Changing an antibody Fv against a bacterial ABM domain protein

The target was a bacterial ABM domain-containing protein: MTYHVLVQFDVPSDKREAFAAAGLFDANGSLQNEPGTLRFEVIRDENNRNRFYLDEVYEDEAAFLQHCRNETIARFYELIDSYAFGPLFLFKGYRVEG

The starting design was an antibody Fv: VH: EVQLVQSGAEVKKPGSSVKVSCKASGYNFRRDAFSWVRQAPGQGLEWMGEILPGFGVTYYAQKFQGRVTITADESTSTAYMELSSLRSEDTAVYYCARGKFLGYYFEYWGQGTLVTVSS VL: NFMLTQPHSVSESPGKTVTISCTRSSGKIRKRLLQWYQQRPGSAPTTVIYRASNRFSGVPDRFSGSIDSSSNSASLTISGLKTEDEADYYCQSIDLEASAYVFGGGTKLTVL

A model of the two together, with the target as the first chain:
């Protein structure tokens, strides 16, 4: 069963573009270098331009655990550490088949 | 000031379980990483596992897989380690150690909890 | 999976300099992933050096750390030895693929 993760971050207004770029770096690196990453999208909240979501889908929970150890996520957190609020995991779960 | 305060010493019988607590203060639990490290008498340090409370993710050393459970309670800023099916060789001082997510080193250590397993 | 190998013990006189080695058995030793801890008798470990060469807060500048890529090893150097430096010293790294932290076996420093 695929493992689904939705993560929220809040950022200062002057860091919106920097955060989006860092998030896309994490997403693209994970998709290209981690076979267990099936989808990884950076999403801006409709109403709060300072709020972002990482919408992540992994082959299984083990793939997510490995992502949390990889160099790409380490670089992402290094870039955002000084200003971003989060992570806040809104959900973690398994896809219901059908 | 950052402090890690652990629960008190315990004496246990073989086959039982022990649960050690580690209360953290003075830092961001959401981005913290907590490890459990044990030290048998006269021996070196042995890593047991790590929890990323903000992620709800836990990693275990293969040696302890299936016997150790590491949890955290963000509302009380407390991490826990439970070791089951205790044997005499599990007699050790158990330390919690704190660092930042992805730092891969421990900034602060708890005072240690002696667990003695004897019949 | 790799091991970190340290000498079992070292000794030196007050005022002198000592170096404690930490050799990685396989794979390249990495500066960002190499730490040193001090443990005095009866006490919990304390952090001395992180990321191979950075002193942790409150650590005297007579403690220093380095990496030697050719020998795949790290060194902790303590100059101007004091009797309070008598302790066990551990290096530590992480095997990212195995998701497992690795400690060296520890080195007992005696200050004569």
């Amino acid at each position: 069963m695929t493992y689904h993760v939705l993560v929220q971050f809040d950022v200062p207004s002057d860091k919106r573009e920097a955060f989006a770029a860092a998030g896309l770096f994490d997403a693209n690196g994970s998709l290209q270098n981690e076979p267990g990453t099936l989808r990884f999208e950076v999403i801006r909240d409709e109403n709060n331009r300072n709020r972002f979501y990482l919408d992540e889908v992994y082959e299984d929970e083990a793939a997510f655990l490995q992502h949390c150890r990889n160099e790409t996520i380490a670089r992402f957190y290094e870039l955002i550490d000084s200003y971003a609020f989060g992570p806040l995991f809104l959900f973690k779960g398994y896809r219901v088949e059908g | 000031e950052v402090q890690l305060v652990q629960s008190g010493a315990e004496v246990k019988k073989p086959g039982s379980s022990v649960k050690v607590s580690c209360k953290a203060s003075g830092y961001n639990f959401r981005r913290d990483a907590f490890s459990w490290v044990r030290q048998a008498p006269g021996q070196g340090l042995e890593w047991m596992g790590e929890i990323l409370p903000g992620f709800g993710v836990t990693y275990y050393a293969q040696k302890f897989q299936g016997r150790v459970t590491i949890t955290a309670d963000e509302s009380t800023s407390t991490a826990y380690m439970e070791l089951s099916s205790l044997r005499s060789e599990d007699t050790a001082v158990y330390y919690c150690a704190r660092g930042k997510f992805l730092g891969y080193y421990f900034e602060y250590w708890g005072q240690g909890t002696l667990v003695t397993v004897s019949s | 999976n790799f091991m970190l190998t340290q000498p079992h013990s070292v000794s030196e006189s007050p005022g002198k300099t000592v170096t404690i080695s930490c050799t990685r058995s396989s794979g390249k030793i990495r500066k960002r992933l190499l730490q040193w801890y001090q443990q005095r008798p009866g006490s919990a470990p304390t952090t001395v050096i992180y990321r191979a060469s950075n002193r942790f807060s409150g650590v005297p500048d007579r403690f220093s750390g380095s990496i030697d890529s050719s020998s795949n090893s790290a060194s902790l150097t303590i100059s101007g030895l004091k009797t309070e430096d008598e302790a066990d010293y551990y290096c530590q790294s992480i095997d990212l693929e195995a998701s497992a932290y690795v400690f060296g076996g520890g080195t007992k420093l005696t200050v004569l």

Every structure and binding outcome described here was computed, not measured. Residues are numbered sequentially along each chain, not by an antibody scheme.

The Fv sat against a helical stretch of the target and the loop and strand that follow it. Heavy-chain F55, V57 and Y59 in CDR-H2 covered a largely hydrophobic surface, while F101 and L102 in CDR-H3 rested on target I73 and Y77. Salt bridges joined heavy-chain R31 to target D81, heavy-chain E50 to target R69, and light-chain R30 to target E71. Each variant was compared with its parent, the best design up to that point, and only improvements were carried forward.

1. Light-chain E97->P, in CDR-L3, left predicted binding about the same. Glutamate and proline both only grazed target Q66, so there was apparently little to lose by removing the charge.

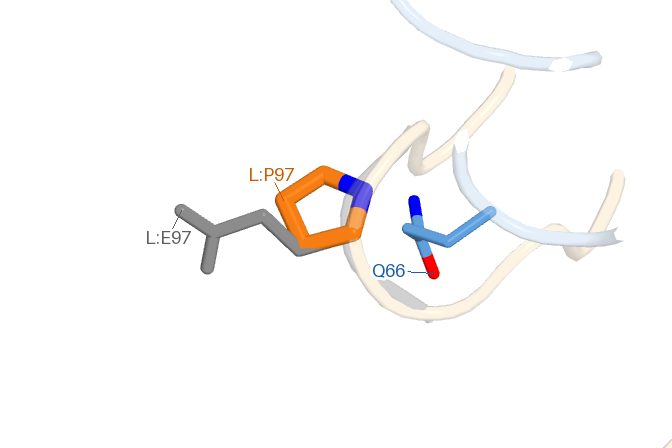
Light-chain E97->P beside target Q66, with the old side chain in gray, the new one in orange and the target in blue. Dashes in these pictures mark polar contacts in a single prediction; the discussion ignores those that don't recur across predictions.

2. With heavy-chain R30->S, in CDR-H1, predicted binding was essentially unchanged. Arginine had hydrogen-bonded to the backbone of target P87, whereas serine merely brushed G86 and P87. That bond seemed dispensable, as did the contact between heavy-chain F101 and target I73, which also disappeared.

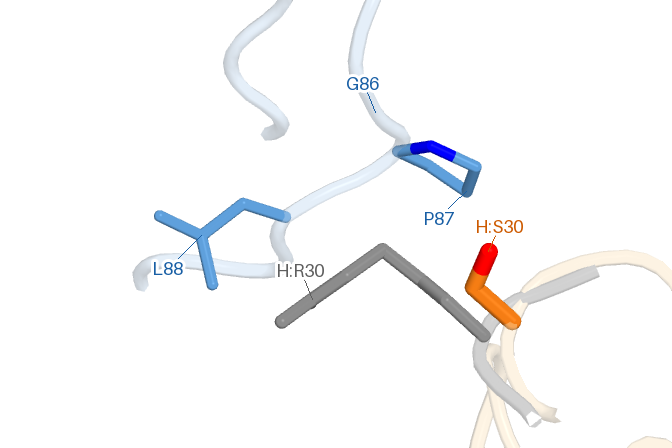
Heavy-chain R30->S near target G86, P87 and L88.

3. Heavy-chain Y59->Q, in CDR-H2, was predicted to diminish binding sharply. Tyrosine had lain against target L65 and R69 and hydrogen-bonded to the L65 backbone. The variant could not be placed reliably on the target. Glutamine can also form hydrogen bonds, so the ring's reach and broad face may have been what mattered.

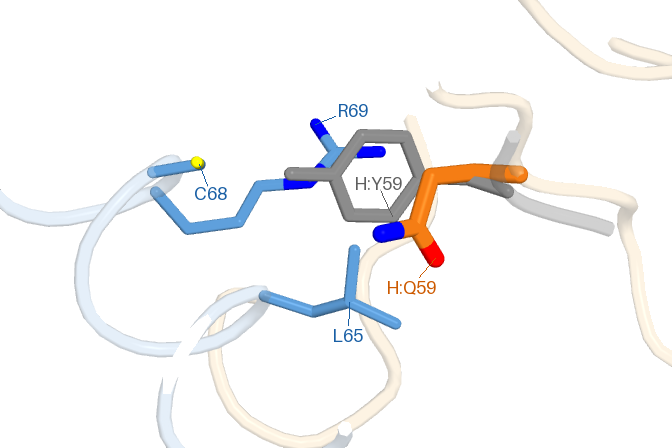
Heavy-chain Y59->Q with target L65, C68 and R69.

4. Heavy-chain F55->V, in CDR-H2, gave a poorer predicted binder. Phenylalanine had touched target C68, Y77, P87 and F89. Valine kept the backbone hydrogen bond to target K92 but nestled only against F64 and F89, suggesting that it was too short to fill this hydrophobic site.

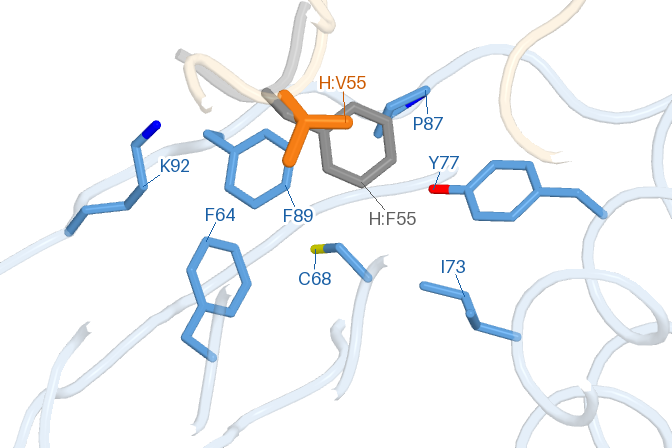
Heavy-chain F55->V among target F64, C68, Y77, P87, F89 and K92.

5. Heavy-chain R31->Y, in CDR-H1, reduced predicted binding. Arginine had paired with target D81 and hydrogen-bonded to the backbone of D81, A84 and G86. Tyrosine, uncharged and with fewer hydrogen-bond donors, only skimmed G86 and P87. New contacts elsewhere, including a salt bridge from light-chain R32 to target E78, evidently did not compensate.

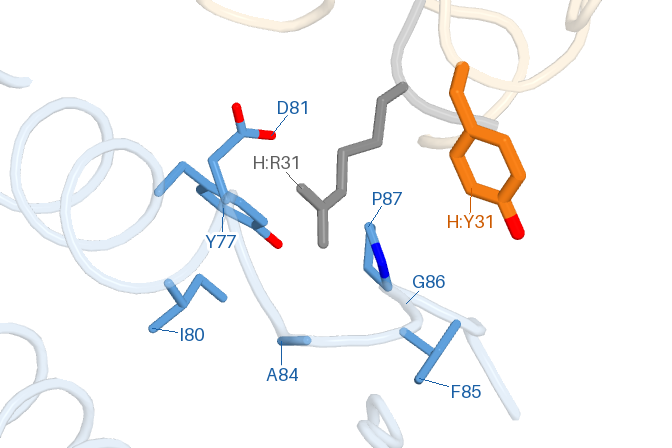
Heavy-chain R31->Y beside target D81, A84, G86 and P87.

6. Heavy-chain F55->R made the Fv far less likely to bind, by the model. No dependable bound arrangement emerged, so the new contacts are unknown. A likely cause is the cost of burying a charge among the nonpolar target side chains that had surrounded phenylalanine.

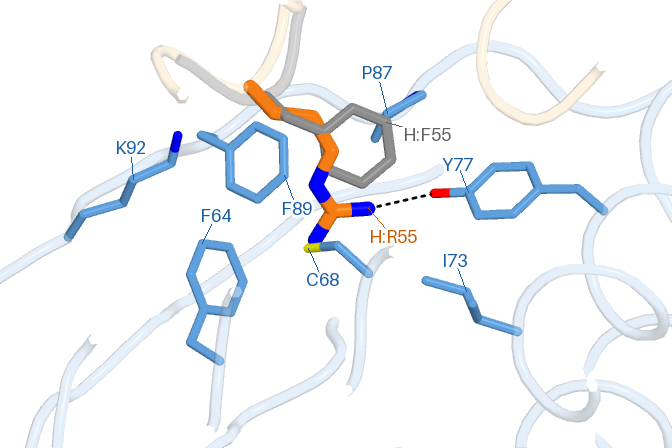
Heavy-chain F55->R with target C68, Y77, P87 and F89.

7. Light-chain E97->S made no appreciable difference to predicted binding. Like glutamate, serine lay just within reach of target Q66, again suggesting a tolerant position at the rim. Elsewhere, target I73 exchanged its contact with heavy-chain F101 for one with heavy-chain F55.

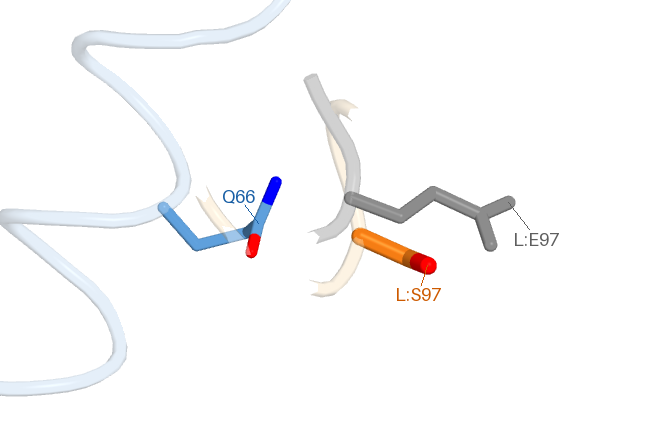
Light-chain E97->S next to target Q66.

8. Heavy-chain G54->I and V57->Y, both in CDR-H2, together greatly reduced predicted binding. Glycine had lightly touched target F89, and valine had sat against F64 and L65. The variant had no trustworthy placement. Either larger side chain could have crowded the interface, or losing glycine could have strained the loop, but the effects cannot be separated.

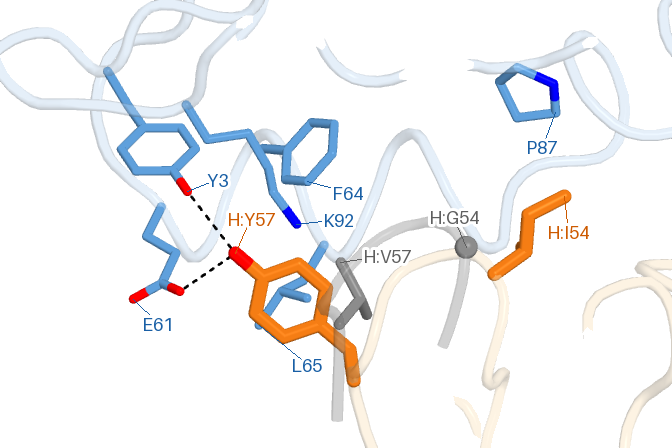
Heavy-chain G54->I and V57->Y near target F64, L65, P87 and K92.

9. Heavy-chain F55->L with light-chain S99->G, in CDR-L3, was predicted to boost binding. Leucine retained phenylalanine's contacts with target C68, Y77 and F89 and the backbone bond to K92. Where serine had scarcely met target R69, glycine hydrogen-bonded to it through its backbone, perhaps because the loop could settle closer. Light-chain I94 and L96 gained contacts with target R69 and E71, respectively, and light-chain R32 paired with target E78. Neither change was tested alone, and both passed into the new parent.

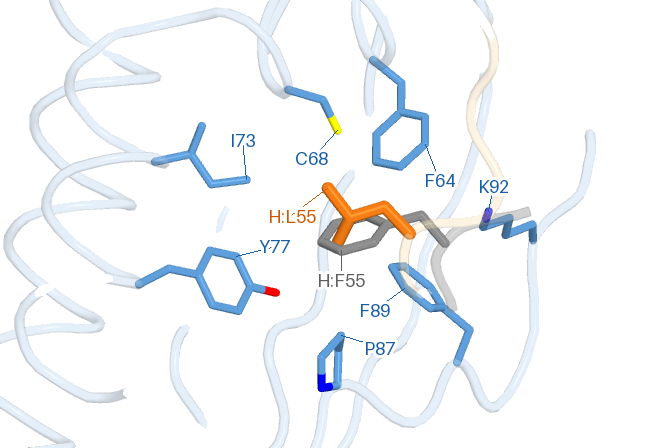
Heavy-chain F55->L among target C68, Y77, P87, F89 and K92.

10. The variant with heavy-chain L55->R was predicted to bind far worse. Leucine had fitted against target C68, Y77 and F89, but with arginine the model found no convincing complex. As in variant 6, the site appeared to reject a positive charge.

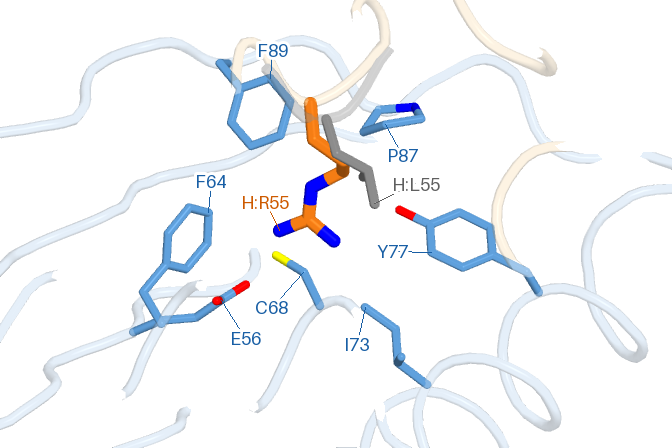
Heavy-chain L55->R with target F64, C68, Y77 and F89.

11. After light-chain R30->S, in CDR-L1, predicted binding held roughly level. The salt bridge to target E71 vanished, and serine found no lasting partner. An exposed ion pair can contribute little because water solvates both charges well, which may have been the case here.

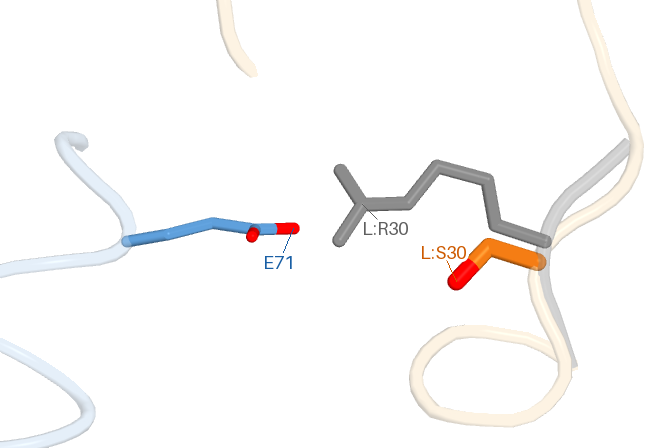
Light-chain R30->S opposite target E71.

12. Heavy-chain G103->R, in CDR-H3, improved predicted binding. Glycine had made no consistent contact, whereas arginine lay against target E78, and heavy-chain F101 now reached target P87. A positive charge plausibly suited the acidic patch of target E78 and D81, although the arginine formed no salt bridge in the model. This variant became the parent.

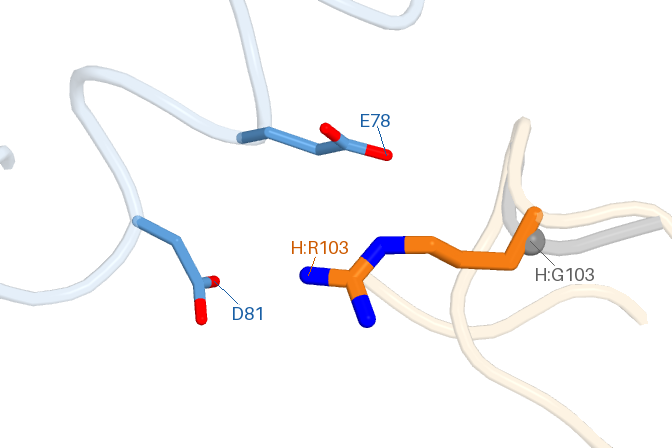
Heavy-chain G103->R near target E78 and D81.

13. Combining heavy-chain Y59->W and F101->S produced a poorer predicted binder. Tryptophan touched target C68 and R69 but lacked tyrosine's packing and hydrogen bond with L65. Serine gave up phenylalanine's contacts with target Y77 and P87. Either loss, or both, could account for the result.

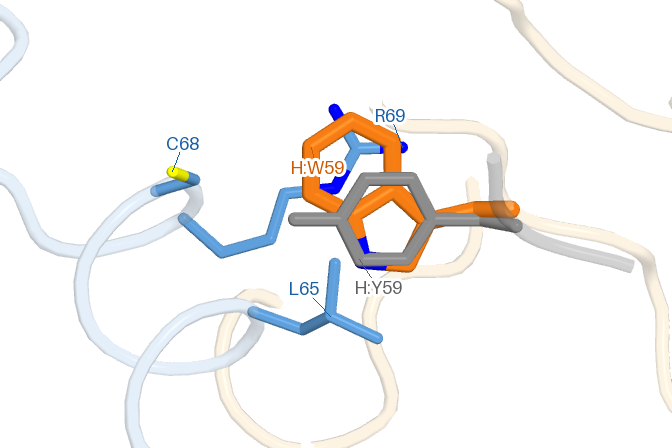
Heavy-chain Y59->W beside target L65, C68 and R69.

14. Light-chain R51->N, in CDR-L2, was predicted to diminish binding. Arginine had formed a salt bridge with target E78, while the shorter, neutral asparagine made no stable contact. Heavy-chain K100 also lost its salt bridge to target D81, and heavy-chain F101 left target P87, so the cost may have spread across both chains.

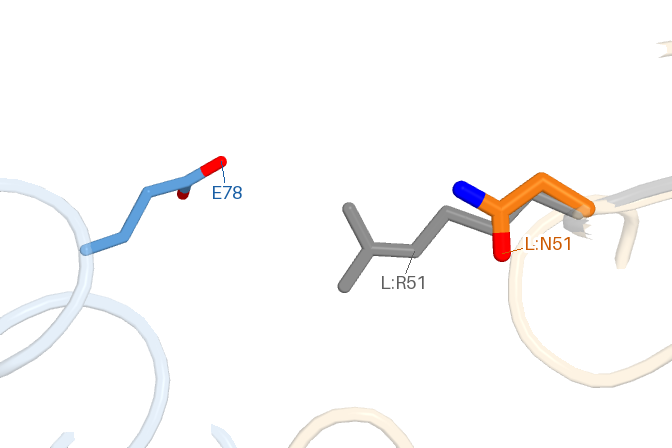
Light-chain R51->N with target E78.

15. With light-chain R32->M, in CDR-L1, the Fv was much less likely to bind, by the model. Methionine is long but uncharged, and nothing replaced arginine's salt bridge to target E78. The same heavy-chain K100 and F101 contacts disappeared as in variant 14. Both results suggested that this acidic patch favored positive partners.

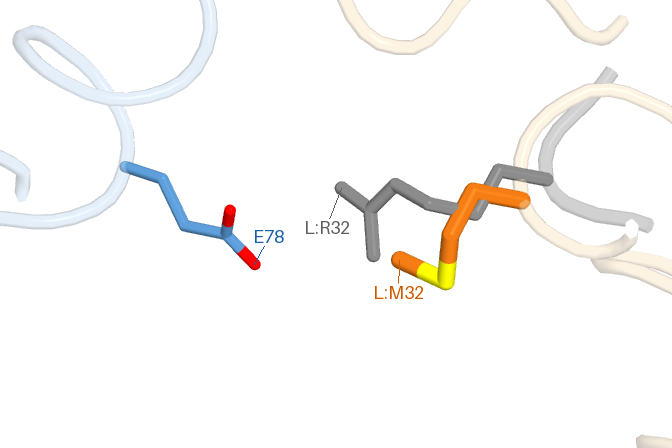
Light-chain R32->M with target E78.

16. Heavy-chain L102->W, in CDR-H3, yielded a better predicted binder. Leucine had covered target I73, A74 and Y77, while the larger indole stretched along the helix over A74, Y77, E78 and D81. That broader coverage seemingly outweighed the contacts lost between heavy-chain L55, K100 and F101 and target Y77, D81 and P87, respectively. The change was carried forward.

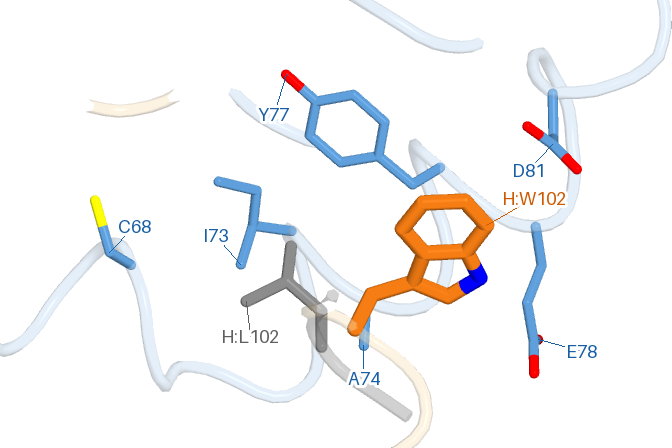
Heavy-chain L102->W alongside target I73, A74, Y77, E78 and D81.

17. Heavy-chain V57->W together with light-chain R32->H strongly reduced predicted binding. Valine had fitted against target F64, L65 and C68, but tryptophan met only L65, possibly because it was too bulky. Light-chain R32 only grazed target E71 and A74 in this parent, and histidine gained a hydrogen bond to E71 while probably giving up the positive charge. Which change did the damage remained unresolved.

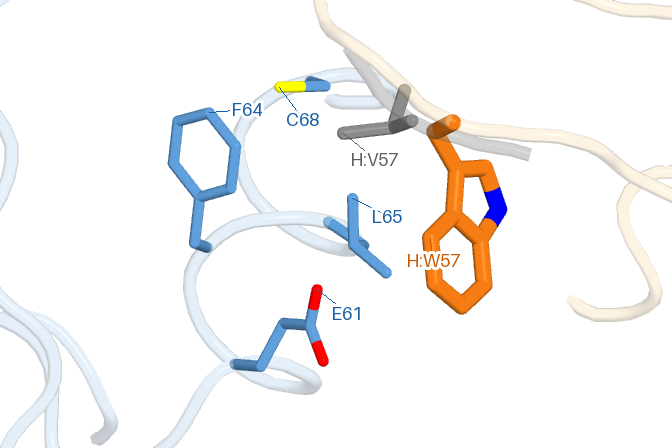
Heavy-chain V57->W near target E61, F64, L65 and C68.

The best design overall was variant 16, which carried heavy-chain F55->L, L102->W and G103->R plus light-chain S99->G. It had a confidently modelled interface and was predicted to bind far better than the starting design.

Its sequence was: VH: EVQLVQSGAEVKKPGSSVKVSCKASGYNFRRDAFSWVRQAPGQGLEWMGEILPGLGVTYYAQKFQGRVTITADESTSTAYMELSSLRSEDTAVYYCARGKFWRYYFEYWGQGTLVTVSS VL: NFMLTQPHSVSESPGKTVTISCTRSSGKIRKRLLQWYQQRPGSAPTTVIYRASNRFSGVPDRFSGSIDSSSNSASLTISGLKTEDEADYYCQSIDLEAGAYVFGGGTKLTVL

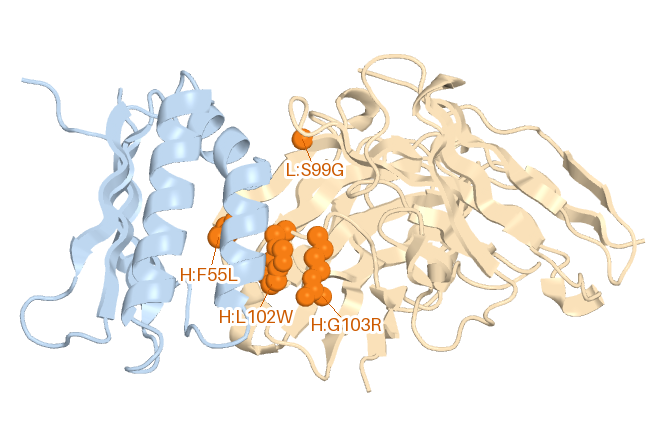
The final complex, with the target in pale blue, the binder in pale orange and the side chains that differ from the start as orange spheres.

The predictions favored a close hydrophobic fit over target F64, L65, C68 and F89. That meant leucine or phenylalanine at heavy-chain 55, alongside heavy-chain V57 and Y59, whose ring and hydroxyl offer both packing and hydrogen bonding. Along the helix around target Y77, they preferred a broad tryptophan at heavy-chain 102. Target R69 was held by heavy-chain E50, Y59 and Y104 and the backbone of light-chain G99.

Near target E78 and D81, the predictions favored arginine at heavy-chain 31 and 103 and light-chain 32 and 51, although only heavy-chain R31 and light-chain R51 formed salt bridges there in the final model. Position 30 of either chain and light-chain 97 tolerated the changes tried. The predictions argued against removing positive charge facing the acidic patch, putting valine or arginine at heavy-chain 55, or trading heavy-chain Y59 for glutamine. On the weaker evidence of paired changes, they also discouraged extra bulk at heavy-chain 54 and 57.